Tuning a minibinder against a bacterial SRPBCC protein

The target is a bacterial protein of the SRPBCC family. The site has two main parts: a beta strand near the start of the chain, and a neighbouring stretch of helix from near its end.

Target sequence: MTQRSVVHGTFTLERIYPASPERVFSAWADQKSKARWFAIVERWEILEYRLDFQVGGREIWRGGPQGETVHRNETIFRDIVPNRRIIYAYDMFVGDTRHSVSLATVLFEPHAEGTRLTFTEQGAYLDGVSDGPEGRLHGWGVLLDSLTTEVAGGLASG

Starting minibinder, 88 residues: MSEELIERVIEEIRERLRAQEGLEEREVVLEFETPEARYRIEIRIIGDLVIAELERRAPGSVTRLGPTEVDPEDLLELVRRTLRVFFR

Predicted structure:
């Protein structure tokens, strides 16, 4: 079996959210909102979450299962069109080992039932240590399902 | 239970590719459903070029891996791993 230094993968997730494009977009732009659906992982310790939502700004997430090696995502935003589009690059590390480098594109489009969000990742998954694109796809799927609760809950925004 | 379905899908892909052995271009389009979702797997082989796309569709939710080039020897494992993710 040949173990490749880099596996390149692309995946796309689409979700229909029962909220306006402005509301769904704000859940990505506002640190408190994004922390609730993106940064909090059940049964994990969250060590750090910071979001500077602007082109050239950074997002840092650190956390992991208690007593295990720390996971870290480091993001830099490359393009932002309010209520329509976010493009960012991000690195994923486990301990000191880089697992992947990815480009992510998030589109927000009006839909009869609210908003169609399309998330596309194009990644380089390194040295056989990464879960690969299918594992990353699963992780983002769980996160985008959590986003439904954040944007559908009039409880938070009133 | 989902492992049994996955292996049936893998065997169906093998059989369809075997039935096309010797063709300059081979293609498998397999569609199936569960109560939760509809699935589509598309594989195209042209010489040693293999392109795969796997998709799960449920109400308000689409998940797609690919289209992507995959090494021929890794094709079935890619399908297996992706379906495991789809069935989680």
């Amino acid at each position: 079996m040949t173990q490749r230094s880099v596996v390149h993968g692309t995946f796309t997730l689409e979700r229909i959210y029962p909220a306006s494009p402005e509301r769904v977009f704000s859940a990505w732009a506002d640190q408190k909102s994004k922390a609730r659906w993106f940064a909090i992982v059940e049964r994990w310790e969250i060590l750090e979450y910071r979001l500077d939502f602007q082109v050239g700004g950074r997002e840092i997430w650190r956390g992991g299962p208690q007593g295990e090696t720390v996971h870290r995502n480091e993001t830099i935003f490359r393009d932002i069109v309010p209520n329509r589009r976010i493009i960012y690059a991000y690195d994923m590390f486990v301990g000191d080992t880089r697992h992947s480098v990815s480009l992510a594109t998030v589109l927000f489009e009006p839909h009869a039932e609210g908003t169609r969000l399309t998330f596309t990742e194009q990644g380089a998954y390194l040295d056989g240590v990464s879960d690969g694109p299918e594992g990353r796809l699963h992780g983002w799927g769980v996160l985008l399902d959590s986003l439904t609760t954040e944007v559908a809950g009039g409880l938070a925004s009133g | 239970m989902s492992e049994e379905l996955i292996e049936r899908v893998i065997e169906e892909i093998r059989e369809r590719l075997r039935a096309q052995e010797g063709l300059e271009e081979r293609e498998v389009v397999l569609e199936f459903e569960t109560p939760e979702a509809r699935y589509r797997i598309e594989i195209r082989i042209i010489g040693d070029l293999v392109i795969a796309e796997l998709e799960r569709r449920a109400p308000g939710s689409v998940t797609r891996l690919g289209p992507t080039e995959v090494d021929p020897e890794d094709l079935l494992e890619l399908v297996r791993r992706t379906l495991r993710v789809f069935f989680r």

All structures and binding effects described here are computed, and none has been measured.

In the starting model, the binder's fourth strand and its flanking loops, from Gly60 to Gly66, pair through backbone hydrogen bonds with the target strand between Thr10 and Ile16. The binder's second helix meets the target helix around Glu134 and His138. Each variant makes one mutation in the parent, meaning the best design so far, and replaces it only if predicted binding improves.

What happens when Arg64 is changed to Met? This residue sits in the binder's fourth strand, where its backbone hydrogen bonds to that of target Thr12.

Prediction: A large loss, and the parent stays. Met64 keeps the backbone bond, but elsewhere the salt bridge between binder Asp71 and target Arg4 disappears. Replacing a charged side chain with a hydrophobic one may disturb the interface indirectly, though the local contacts do not explain so large an effect.

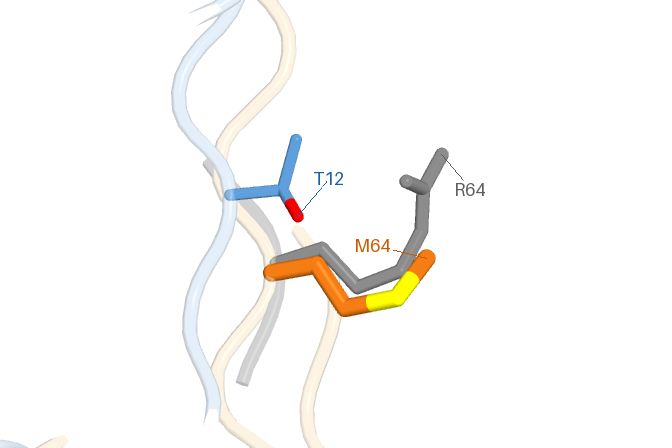
Binder Arg64 to Met beside target Thr12, with the old side chain in gray, the new one in orange and the target residue in blue. Throughout, dashed lines are the polar contacts of just the one model drawn; the discussion ignores those that don't recur across predictions.

How does Gly66 to Trp fare? The glycine lies in the loop just after the fourth strand and pairs with the backbone of target Thr10.

Prediction: The mutation is harmless but brings no gain, so Gly66 stays. Trp66 keeps the pairing, rests against target Thr10, Phe11 and Thr12, and hydrogen bonds to Thr12. Meanwhile binder Leu65 loses contact with target Leu137, which may cancel what the big ring adds.

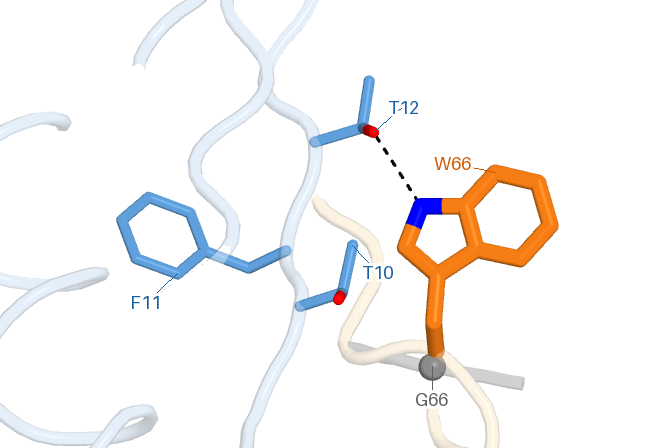
Binder Gly66 to Trp, with target Thr10, Phe11 and Thr12.

What does Val85 to Thr do? This valine, in the binder's second helix, lies against target His138.

Prediction: Affinity is about the same, and the parent is kept. Threonine has nearly the shape of valine and still meets His138, which suggests that this contact can accept a hydroxyl in place of a methyl group.

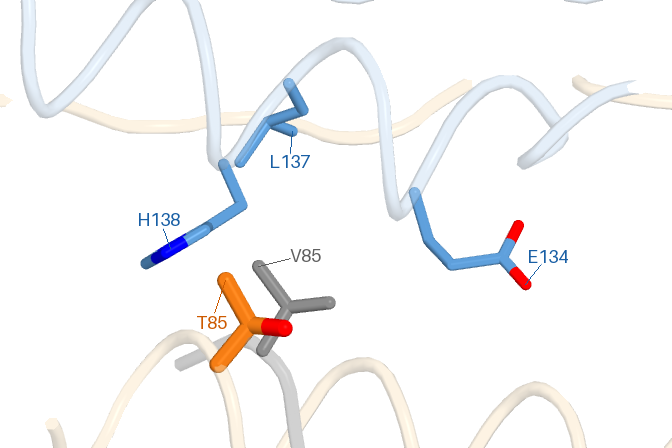
Binder Val85 to Thr, with target Glu134, Leu137 and His138.

What about Val85 to Ile? The starting point is again the valine against target His138.

Prediction: The mutation is helpful, and this variant becomes the parent. Ile85 holds on to His138 and also reaches target Glu134. Since the similarly sized threonine makes no difference, the likely benefit is the extra carbon, which lets the side chain cover more of the target helix.

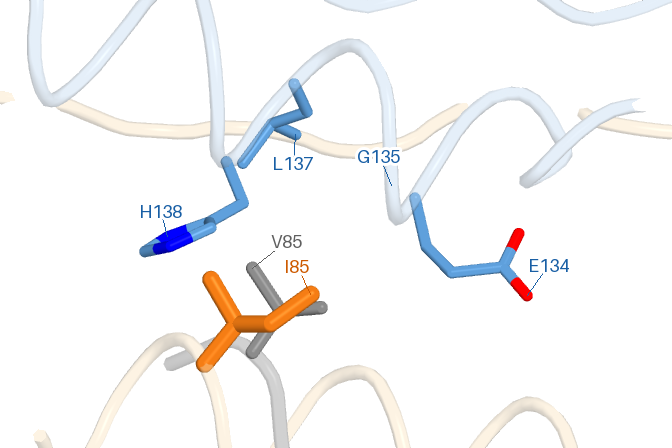
Binder Val85 to Ile, with target Glu134, Gly135, Leu137 and His138.

What follows from changing Thr63 to Asp? From the fourth strand, the threonine touches Leu13 on the target strand and Leu137 on the target helix.

Prediction: Affinity is higher, so Asp63 is carried forward with Ile85. The aspartate keeps both leucine contacts and forms a salt bridge with target Arg15, while the backbone of binder Val62 gains a hydrogen bond to the same arginine. The negative charge probably holds the flexible, positive Arg15 side chain where it can make both interactions.

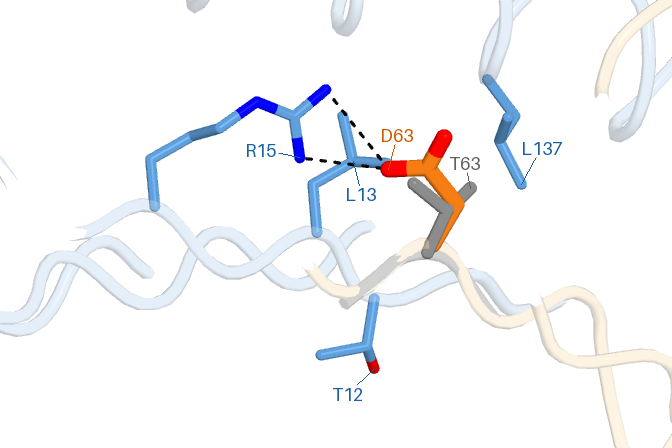
Binder Thr63 to Asp, with target Thr12, Leu13, Arg15 and Leu137.

How does the new parent respond to Asp63 to Val? The aspartate contacts target Leu13 and Leu137 and pairs with the charge of Arg15.

Prediction: The mutation is very harmful, and Asp63 stays. Valine still touches both leucines, but the salt bridge goes, as does the bond from binder Val62 to Arg15. Threonine, aspartate and valine all reach the leucines, so engaging the arginine appears to be what sets aspartate apart.

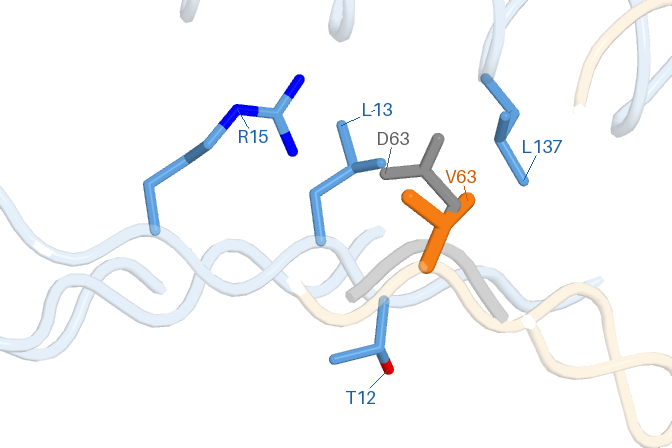
Binder Asp63 to Val, with target Thr12, Leu13, Arg15 and Leu137.

What is the effect of Phe86 to Leu? This residue of the second helix only grazes target Leu137.

Prediction: No appreciable change, and Phe86 is retained. Leucine makes the same marginal contact, so the aromatic ring seems to contribute little at the interface.

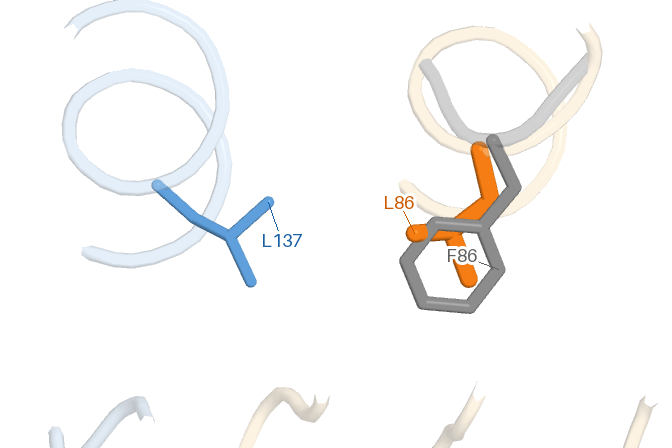
Binder Phe86 to Leu, with target Leu137.

Where does Asp74 to Val lead? The aspartate sits early in the second helix and has no lasting contact with the target.

Prediction: Affinity holds level, and the parent stays. Valine finds no stable partner either, which is probably why trading a charge for a hydrophobic group matters so little here.

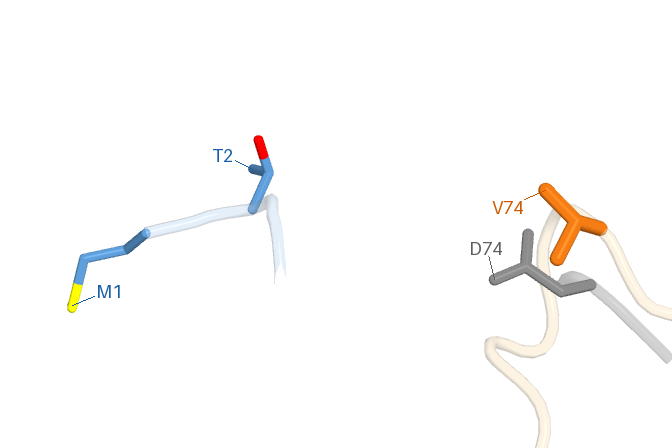
Binder Asp74 to Val, with target Met1 and Thr2.

What happens with Arg64 to His? In the current parent, the arginine pairs with the backbone of target Thr12 and also leans on that residue.

Prediction: The swap is harmless, though it is not adopted. His64 keeps the backbone bond and gives up the packing, while binder Glu69 picks up contacts with target Arg4 and His8, including a hydrogen bond to the histidine. Set beside the methionine result, this may mean that position 64 prefers a polar side chain, although the two variants come from different parents.

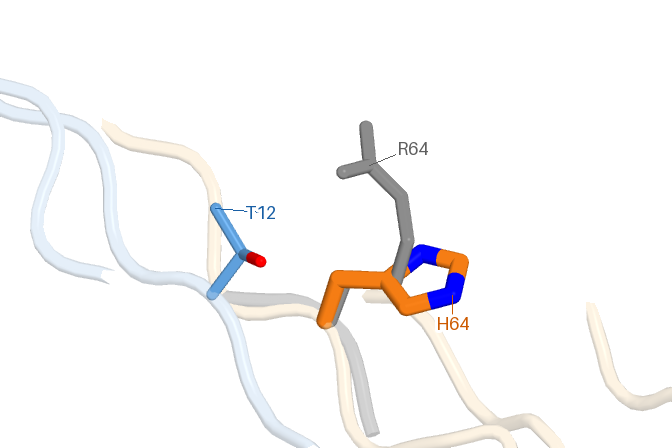
Binder Arg64 to His, with target Thr12.

How does Arg88 to Gln turn out? This residue ends the binder chain and, in the current parent, just brushes target His138.

Prediction: Neither a gain nor a loss, so Arg88 remains. Glutamine touches His138 just as lightly, suggesting that the positive charge is not essential here.

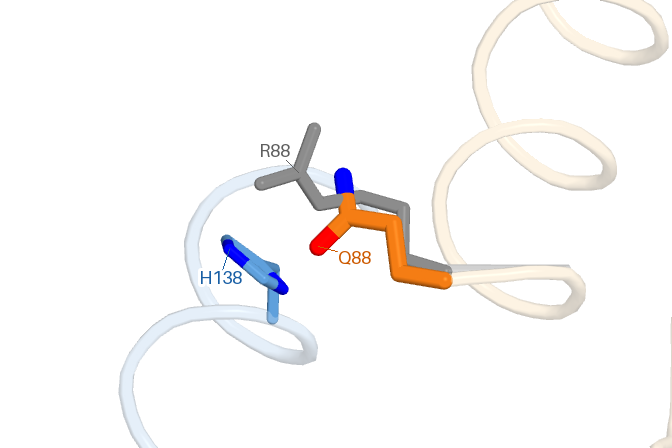
Binder Arg88 to Gln, with target His138.

What comes of Thr68 to Asn? The threonine, in the loop after the fourth strand, hydrogen bonds to the backbone of target His8.

Prediction: A gain, and Asn68 joins the parent. The asparagine bonds to the backbone of target Thr10 instead and settles against Gly9. At the other end of the strand, binder Ser61 now packs against target Arg15. Glycine leaves the target backbone accessible, and the longer amide side chain may use that opening to seat the paired strands better.

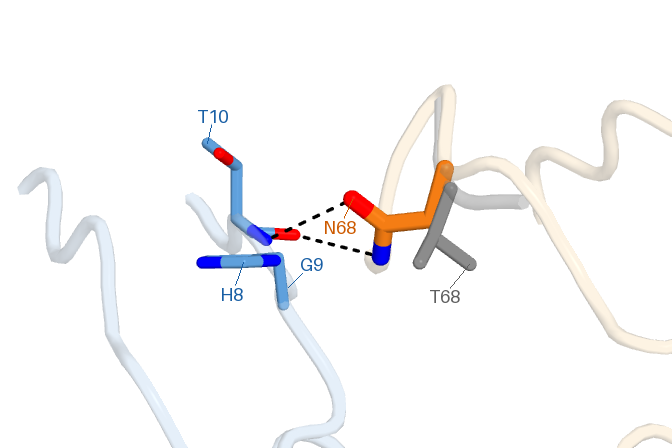
Binder Thr68 to Asn, with target His8, Gly9 and Thr10.

What does Thr82 to Glu do? This threonine in the second helix makes only faint contact with target Glu134.

Prediction: Affinity is lower, and Thr82 is kept. Glu82 skims target Glu134 and Leu137 without forming a firm interaction. A plausible cause of the loss is repulsion, since the mutation places a negative charge near the acidic Glu134.

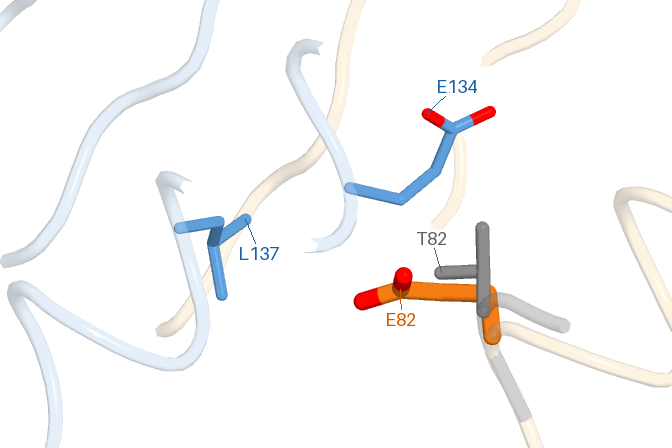
Binder Thr82 to Glu, with target Glu134 and Leu137.

How about Leu65 to Phe? In the current parent, this fourth-strand leucine rests on Pro133 and Glu134 of the target helix.

Prediction: Binding is essentially unchanged, and Leu65 stays. Phenylalanine meets the same residues, so leucine probably already covers the surface available.

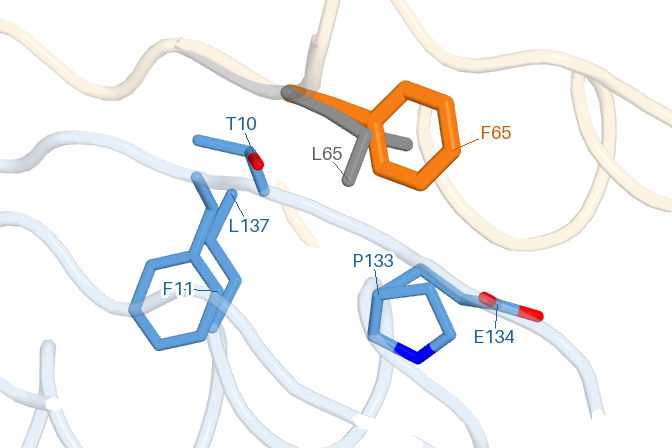
Binder Leu65 to Phe, with target Thr10, Phe11, Pro133, Glu134 and Leu137.

What is the result of Gly60 to Ala? The glycine lies in the loop leading into the fourth strand and pairs with the backbone of target Ile16.

Prediction: The mutation is neutral and is left behind. Ala60 preserves the pairing and adds packing against Ile16, and farther away binder Glu73 and Asp74 gain contacts with target Thr2 and Met1, respectively. Binder Ser61, however, loses its hydrogen bond to target Arg15, so the changes may offset one another.

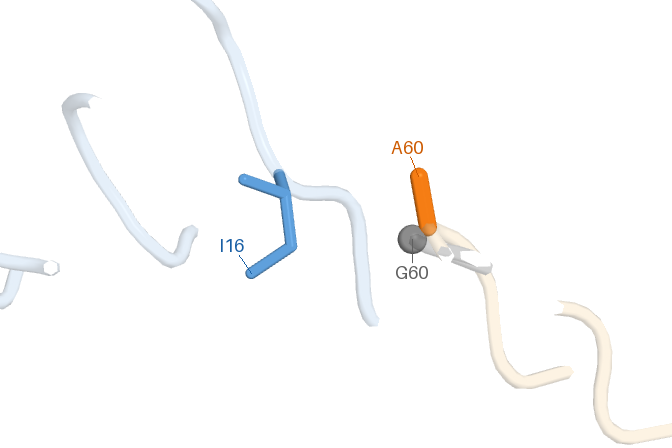
Binder Gly60 to Ala, with target Ile16.

What happens on changing Ser61 to Glu? At the start of the fourth strand, the serine lies against target Arg15 and hydrogen bonds to it.

Prediction: Affinity hardly moves, and the parent keeps Ser61. Glu61 still touches Arg15, but it loses the hydrogen bond, forms no salt bridge and sits near the negative charge of target Asp145. Binder Asp63 also loses contact with target Leu137. These changes look unfavorable, so the contacts do not readily explain the even outcome.

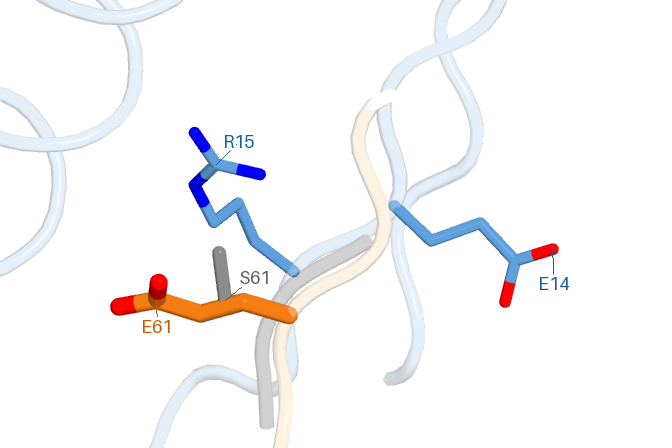
Binder Ser61 to Glu, with target Glu14 and Arg15.

How does Leu78 to Tyr fare? This leucine in the second helix sits against target Glu134.

Prediction: The change is harmless but no improvement, so Leu78 remains. Tyrosine makes the same contact, and its hydroxyl gains no hydrogen bond to the target, which may be why the larger side chain adds nothing.

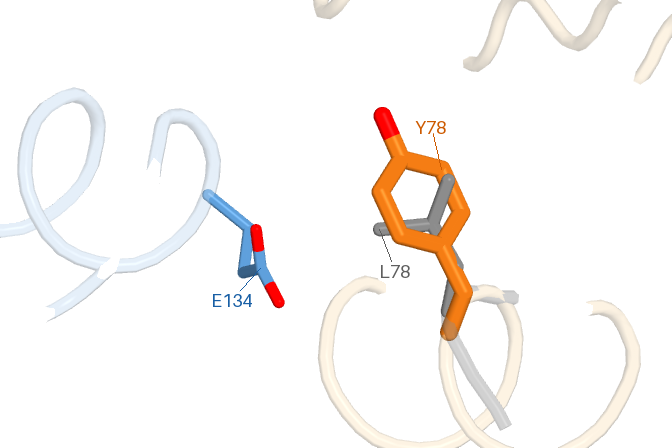
Binder Leu78 to Tyr, with target Glu134.

The best design overall carries three mutations: Thr63 to Asp, Thr68 to Asn and Val85 to Ile. Its predicted binding is far better than that of the starting design, and its interface is modelled with confidence.

Final sequence: MSEELIERVIEEIRERLRAQEGLEEREVVLEFETPEARYRIEIRIIGDLVIAELERRAPGSVDRLGPNEVDPEDLLELVRRTLRIFFR

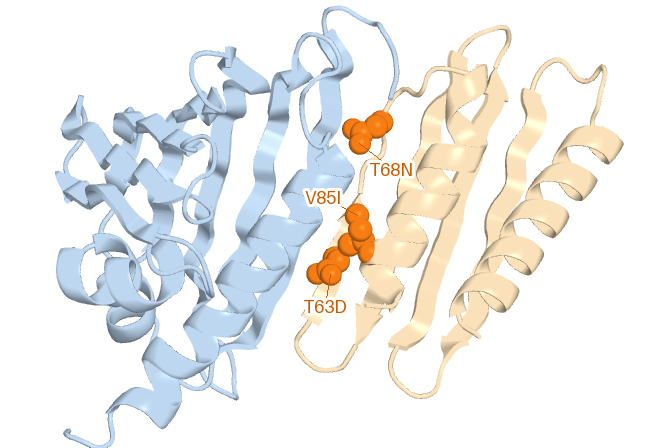
The whole final complex, with the target in pale blue, the binder in pale orange and the side chains that differ from the start as orange spheres.

The predictions favor a binder that lays a strand along the target's own, with the backbones of binder positions 60, 62, 64 and 66 bonded to target Ile16, Glu14, Thr12 and Thr10. On that frame, they favor polar side chains with a specific partner: an aspartate at 63 for target Arg15, and an asparagine at 68 for the target backbone at Gly9 and Thr10. The best model also retains the hydrogen bond from binder Ser61 to target Arg15 and the salt bridge from binder Asp71 to target Arg4.

Against the target helix, the predictions favor medium-sized hydrophobic side chains, particularly an isoleucine at binder position 85 that spans target Glu134 and His138. Leucine is enough at binder positions 65 and 78, and binder Arg81 supplies a positive partner for target Glu134. Aromatic rings at binder positions 65, 66 and 78 bring no predicted gain, while positions 74, 86 and 88 tolerate the substitutions tried.

The changes to avoid, judging by the predicted losses, are trading the binder's Asp63 for a hydrophobic residue such as valine, putting methionine at position 64 where arginine or histidine serves, and placing an acidic side chain at position 82, close to target Glu134.